# Tuning a nanobody against a rhodanese-like domain

The target is a rhodanese-like domain-containing protein from Bacillota, possibly just one domain of it. Its site combines an exposed strand, nearby helices and the loops between them.

Target sequence: MKELETIAFREIEKYKNDRNCIIIDLRSGEQFREGHVDGAWNIPYEYLEEARSMLPRQKLLLLYCERGGTAMLAGKELMEKGYRVKAAVGGFEH

Starting nanobody: QVQLVESGGGLVQAEGSLRLSCLVSGDTSLVFLMGWYRQAPGKQREFVARINIFDITDYADSVRGRFTISKDNSKKTLYLQMGSLQPEDTAVYYCRLISGGAYWGQGTQVTVSS

Co-folded model of the target and the binder:
């Protein structure tokens, strides 16, 4: 089985203009409006399964949340469905 | 924070066409996914069409080839062009948006008469 790759949260912002990457903020809309990684798309985890088939398979999905737990869970689910993904260690809270 | 207002519904004869619009207002700068759903009387709400930020589209099999979803980012408007309408397309059509949350419009009635 593939092992979920990780990325330090502070490194995610470096990819905000990378056309091969999509940064996904898994936090609530309220948390996103209070502050977020520039360039991130806000798809709260509870809606991720609904949105999943519309995520690009050819791009790297960089996931973050508040502290890393949800990003790891979401990352495993997406990897099992064949998406290219890295989950952030840490999160926007830090 | 986000409001969705549908319009363009009405009564139309079978084989006719309608164009639905959904005006999006509020904080929508990073909208990922937008779509149309419908609910006929006595049935569950069902997926019709959706479009993502890259203009990749998806359609329910029952409408593929007859309906076209599109968007105009400058007008903050989502469209559903419905052609070759049949009585079974009769339903309330709802706009849905996923952006920081999931939002529904109030719906617009489409009635297709034979």

Numbering runs sequentially along each chain, with no antibody scheme. Target residues are always labelled as such; all others belong to the nanobody, whose binding loops are CDR1, CDR2 and CDR3. All structures and outcomes here are computed, and none has been confirmed by experiment. Each mutant is built on and compared with the current lead, the best design so far.

## CDR2 and CDR3 around target W41, M54 and Y47

The first mutant, I53Y, replaces a CDR2 isoleucine that rests against target W41. Compared with the starting design, it is predicted to enhance affinity, and it becomes the current lead. Y53 touches the same tryptophan, so the contacts alone do not explain the gain.

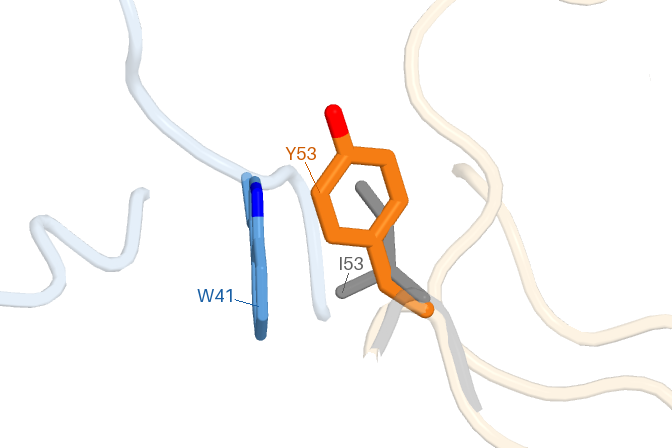
I53Y beside target W41, with the old side chain gray, the new one orange and target residues blue. Here and below, any dashes link polar atoms that lie close in one sampled model; only those that persist from model to model count as bonds in the text.

Next, D58Y alters a CDR2 aspartate lying against target M54, and G100S alters a CDR3 glycine whose backbone hydrogen-bonds to the backbones of target G29 and N42. In silico, the pair should lower affinity sharply, and it is dropped. The nanobody can no longer be placed reliably on the target, and neither mutation can be singled out.

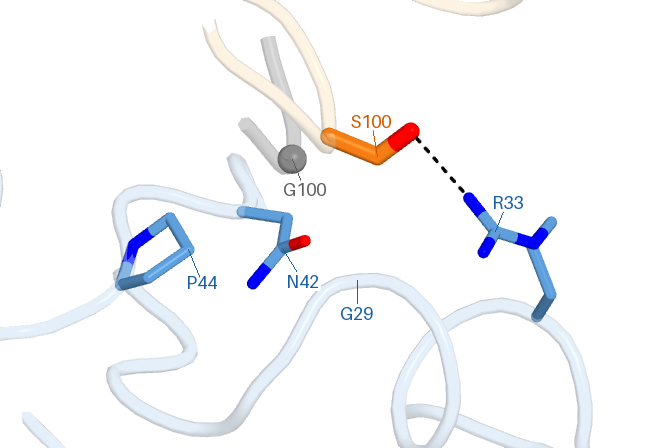
G100S near target G29, R33, N42 and P44.

A102F enlarges a CDR3 alanine that sits against target Y47. The change seems to hurt predicted binding, so alanine stays. F102 only grazes that tyrosine, while F32 loses target A51 and G100 loses its bond to target G29. The ring may shift the loop instead of stacking.

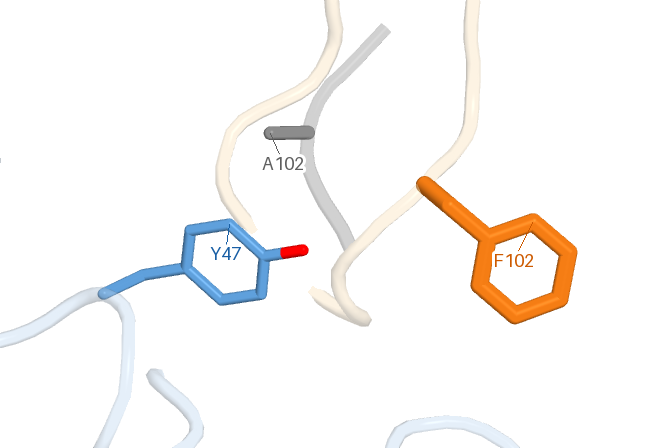
A102F beside target Y47.

## CDR1 at the strand, CDR2 at the helix

L30H puts histidine in place of a CDR1 leucine that touches target W41 in the current lead. Predicted affinity is compromised, and the mutant is set aside. H30 reaches target F32 and W41, and I56 gains target M54, but F54 loses target W41 and K59. New contacts in CDR1 may come at the cost of better ones in CDR2.

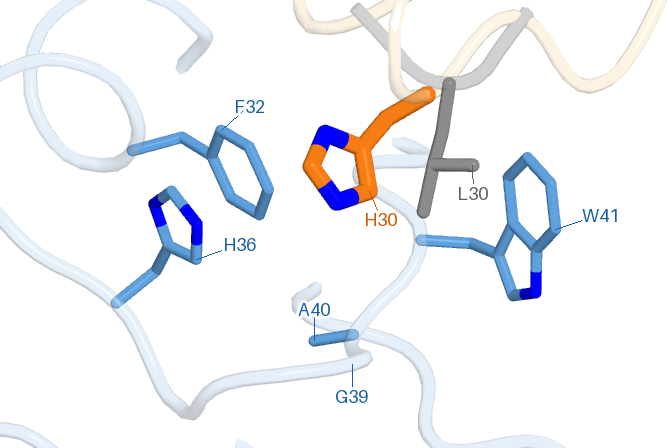
L30H among target F32, H36, A40 and W41.

D58L swaps the aspartate against target M54 for a nonpolar residue of similar size. It probably impairs binding, by a large predicted margin, and is discarded. L58 still meets the methionine, as I56 now does, but R50 loses its hydrogen bonds to target S53 and the backbone of target E50. The negative charge of D58 may hold R50 in position, which would also fit the D58Y result.

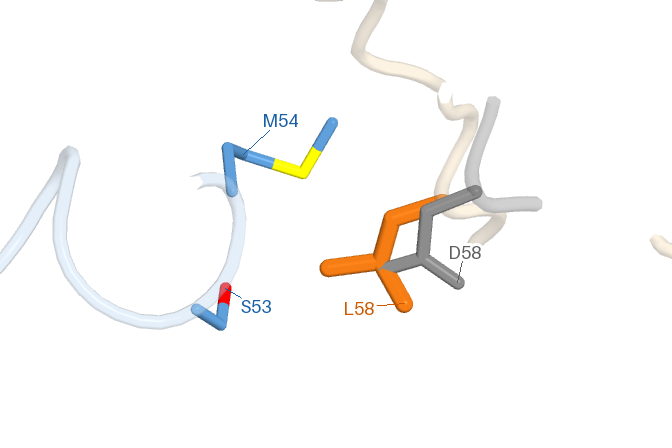
D58L beside target S53 and M54.

L30H now comes with N52S and I56K in CDR2. Beforehand, L30 touches target W41, N52 lies against target M54 and hydrogen-bonds to its backbone, and I56 just brushes that methionine. The trio is predicted to reduce affinity and is not kept. H30 again meets target F32 and W41, while K56 touches target M54 and bonds to the backbone of target S53. However, S52 keeps only its packing, R50 loses both bonds, and F32 leaves target W41. These losses may outweigh the gains, though each mutation's share is unknown.

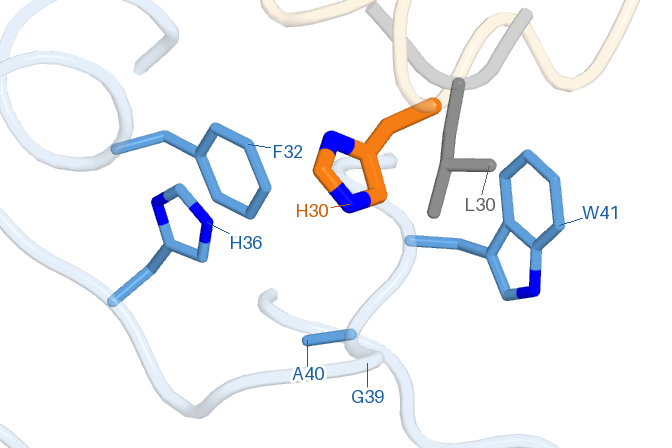
L30H, one of this mutant's mutations, near target F32, H36 and W41.

## Facing the aromatic residues

A102Y offers tyrosine in place of the alanine against target Y47. In silico, it should lower affinity, so the current lead stands. Y102 still touches its partner, leaving no clear cause in the contacts. Together with A102F, it suggests limited room here.

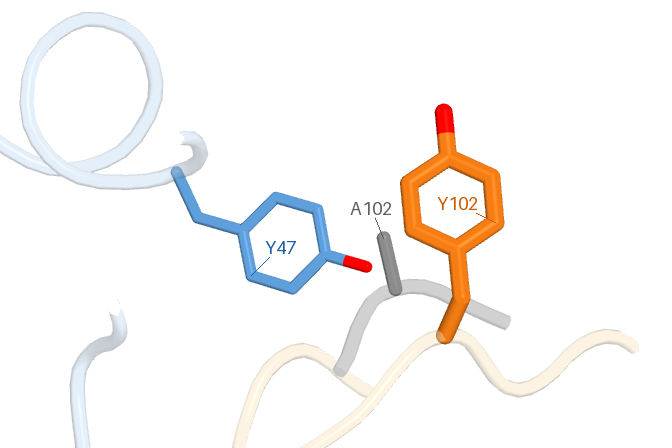
A102Y beside target Y47.

Y53V trims the CDR2 tyrosine on target W41 to valine. The change seems to do little to predicted binding, and tyrosine is retained. V53 still reaches the tryptophan, although F32 and F54 lose it and F54 also loses target K59. A ring therefore looks unnecessary at position 53, and the earlier advantage over isoleucine remains unexplained.

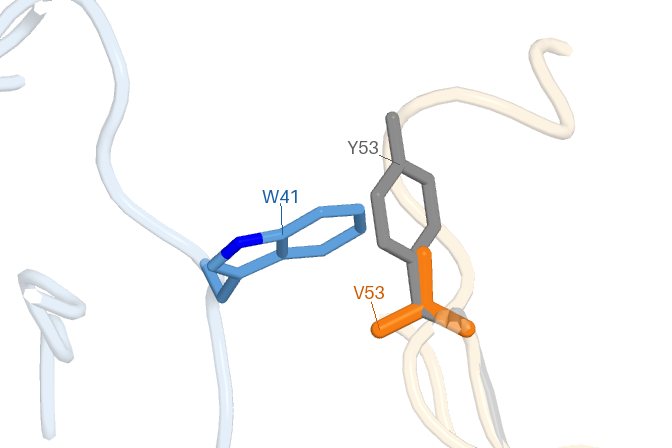
Y53V beside target W41.

L30G and Y53S shrink two side chains that both lean on target W41. Together they probably make no real difference to modelled binding and are not carried forward. S53 keeps the contact, G30 forms a backbone-to-backbone hydrogen bond with target N42, and Y103 gains a bond to target R33. The new bonds may compensate for the lost bulk.

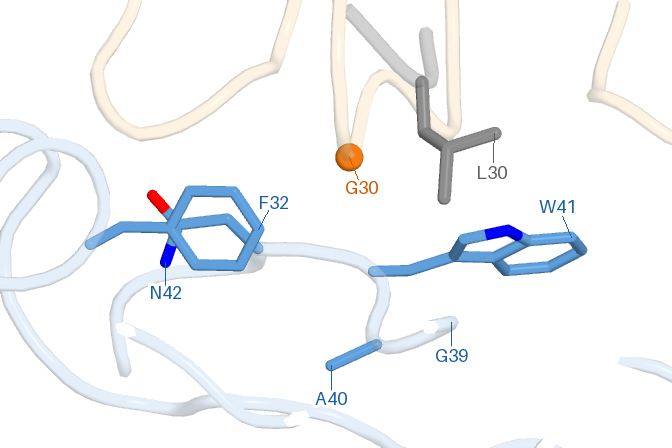
L30G near target F32, A40, W41 and N42.

## Around target M54 and its nonpolar neighbours

V31I changes a CDR1 residue with no consistent target contact, and I56K changes the isoleucine that skims target M54. Predicted affinity is improved, and both join Y53 in the current lead. I31 still has no regular partner, whereas K56 lies along target M54 and hydrogen-bonds to the backbone of target S53. Lysine suits both jobs, having a nonpolar stem and a bond-donating tip. It is the more visible explanation, but neither mutation is tested alone.

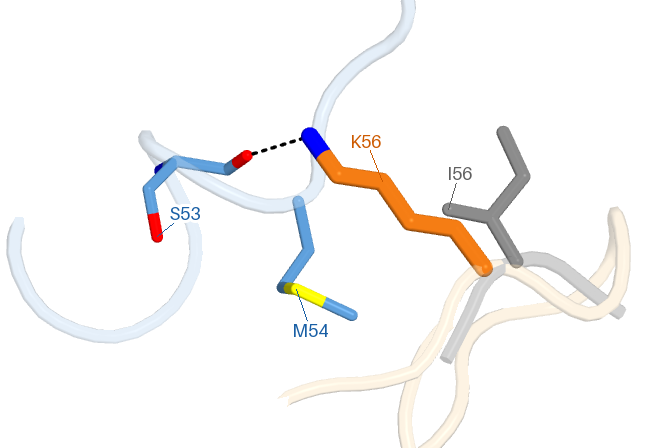
I56K beside target S53 and M54.

F32W enlarges the CDR1 phenylalanine nestled among target W41, I43, A51, M54 and L55. By prediction, it probably impairs binding, so phenylalanine remains. W32 keeps those partners except target M54, suggesting that the larger ring fits this hydrophobic patch less snugly.

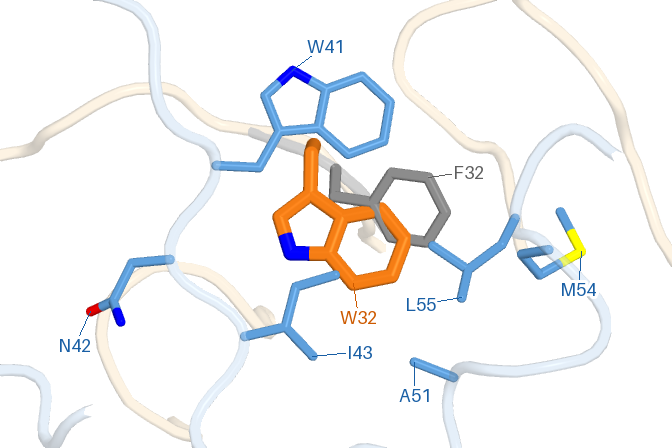
F32W among target W41, I43, A51, M54 and L55.

## CDR1 and CDR3 near target N42

The next mutant combines L30Y, I98V and G100R. The old residues touch target W41, target E50 and the backbones of target G29 and N42, respectively. The combination is predicted to reduce affinity greatly and is dropped. No dependable bound arrangement emerges. Arginine may crowd a close backbone approach, but the other mutations could contribute.

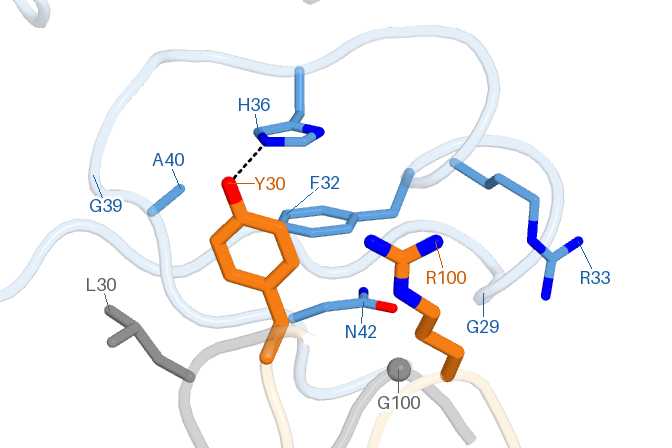
G100R and L30Y near target G29, F32, R33, H36 and N42.

L30F, G100R and G101A alter the leucine on target W41, the glycine bonded to target G29 and N42, and a second glycine lightly touching target P44 and Y47. In silico, they should lower affinity steeply, and none is kept. The binding geometry is again uncertain. This mutant and the previous one share R100 and a ring at position 30, so either feature could be responsible.

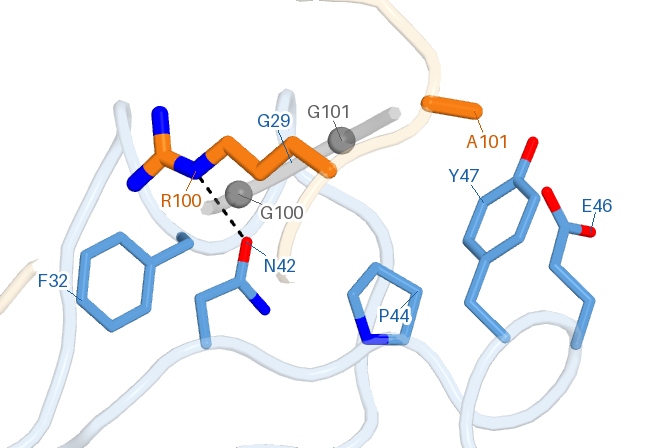
G100R and G101A near target G29, N42, P44 and Y47.

L30G, Y53I and G100S change two residues on target W41 and the glycine bonded to target G29 and N42. The set seems to help predicted binding and becomes the current lead. G30 makes a backbone bond with target N42, and I53 stays on the tryptophan. S100 only skims target R33 and N42, F32 loses target A51, and F54 loses target W41. Glycine may let CDR1 take over the backbone bonding that position 100 gives up, though no mutation is isolated. Serine is evidently acceptable in this setting, which shifts suspicion toward D58Y in the earlier pair.

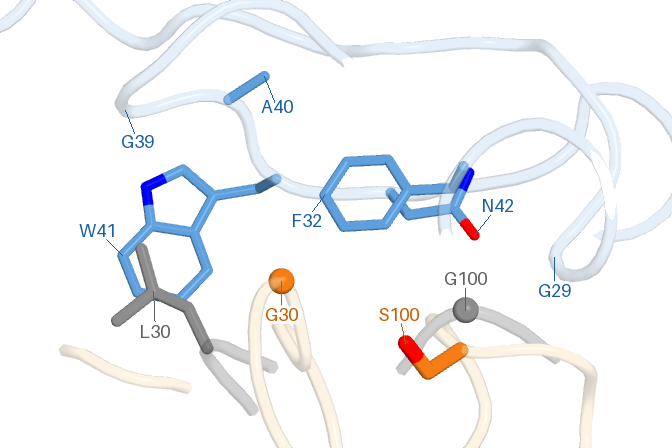
L30G and G100S near target G29, F32, W41 and N42.

## Around target E50

I98Y, S99I and Y103F alter CDR3, where I98 touches target E50, S99 touches target I43, and Y103 hydrogen-bonds to target R33. Predicted affinity is essentially unaltered, and the current lead stands. Y98 keeps its partner, I99 just reaches target Y47, and F103, lacking the hydroxyl, has no lasting contact. S100 gains a bond to the backbone of target G29, perhaps offsetting the losses.

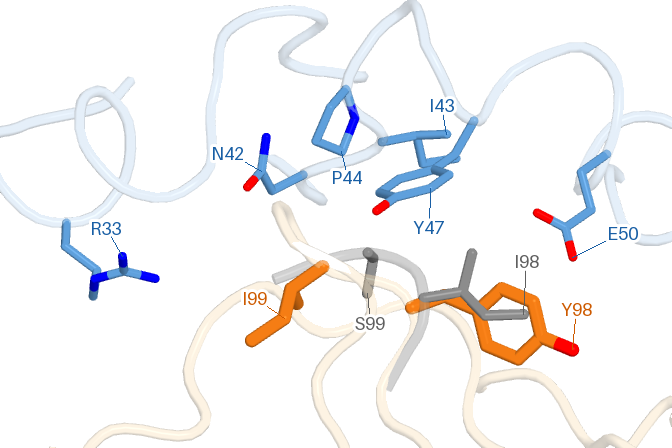
I98Y and S99I near target I43, Y47 and E50.

R50Y, T57S and G101R span CDR2 and CDR3. R50 bonds to target S53 and the backbone of target E50 while resting on target M54; T57 grazes that methionine, and G101 has no consistent partner. The mutant probably impairs binding, with a large predicted loss, and is discarded. Its placement is too uncertain to read contacts from. Removing the arginine's bonds is a plausible cause, echoing D58L, but the other mutations cannot be excluded.

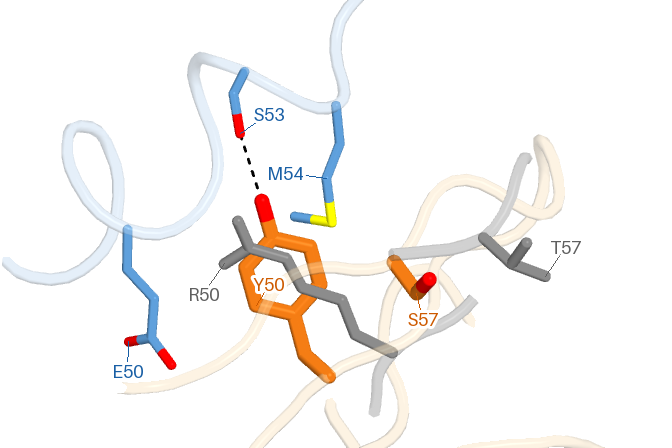
R50Y and T57S beside target E50, S53 and M54.

## The whole interface

The best design carries L30G, V31I, I56K and G100S, with position 53 back at isoleucine. Its predicted binding is far better than that of the start, and its interface is modelled with confidence.

Final nanobody: QVQLVESGGGLVQAEGSLRLSCLVSGDTSGIFLMGWYRQAPGKQREFVARINIFDKTDYADSVRGRFTISKDNSKKTLYLQMGSLQPEDTAVYYCRLISSGAYWGQGTQVTVSS

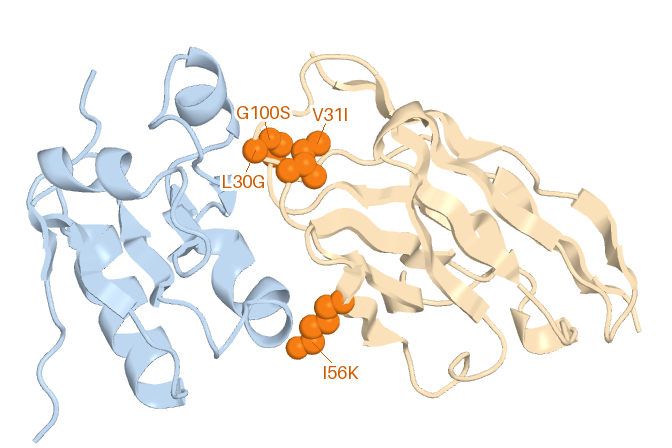
The final complex, with the target pale blue, the nanobody pale orange and side chains that differ from the start as orange spheres.

The predictions favor phenylalanine at position 32, set among target W41, I43, M54 and L55, with nonpolar L33 and F54 covering neighbouring surface. Around target M54, they favor residues that both pack and hydrogen-bond, namely R50, N52 and K56, with aspartate at 58 as likely support. R96 forms a salt bridge with target E50, although it is never varied. At the strand, they favor glycine at 30 bonding to target N42, together with a small residue at 100. Position 53 accepts several side chains, and positions 98, 99 and 103 tolerate a joint change.

The predictions disfavor tryptophan at 32, leucine at 58, histidine at 30 and aromatic rings at 102. Tyrosine at 50 or 58, larger rings at 30 and arginine at 100 also look risky, though that evidence comes only from combined mutations.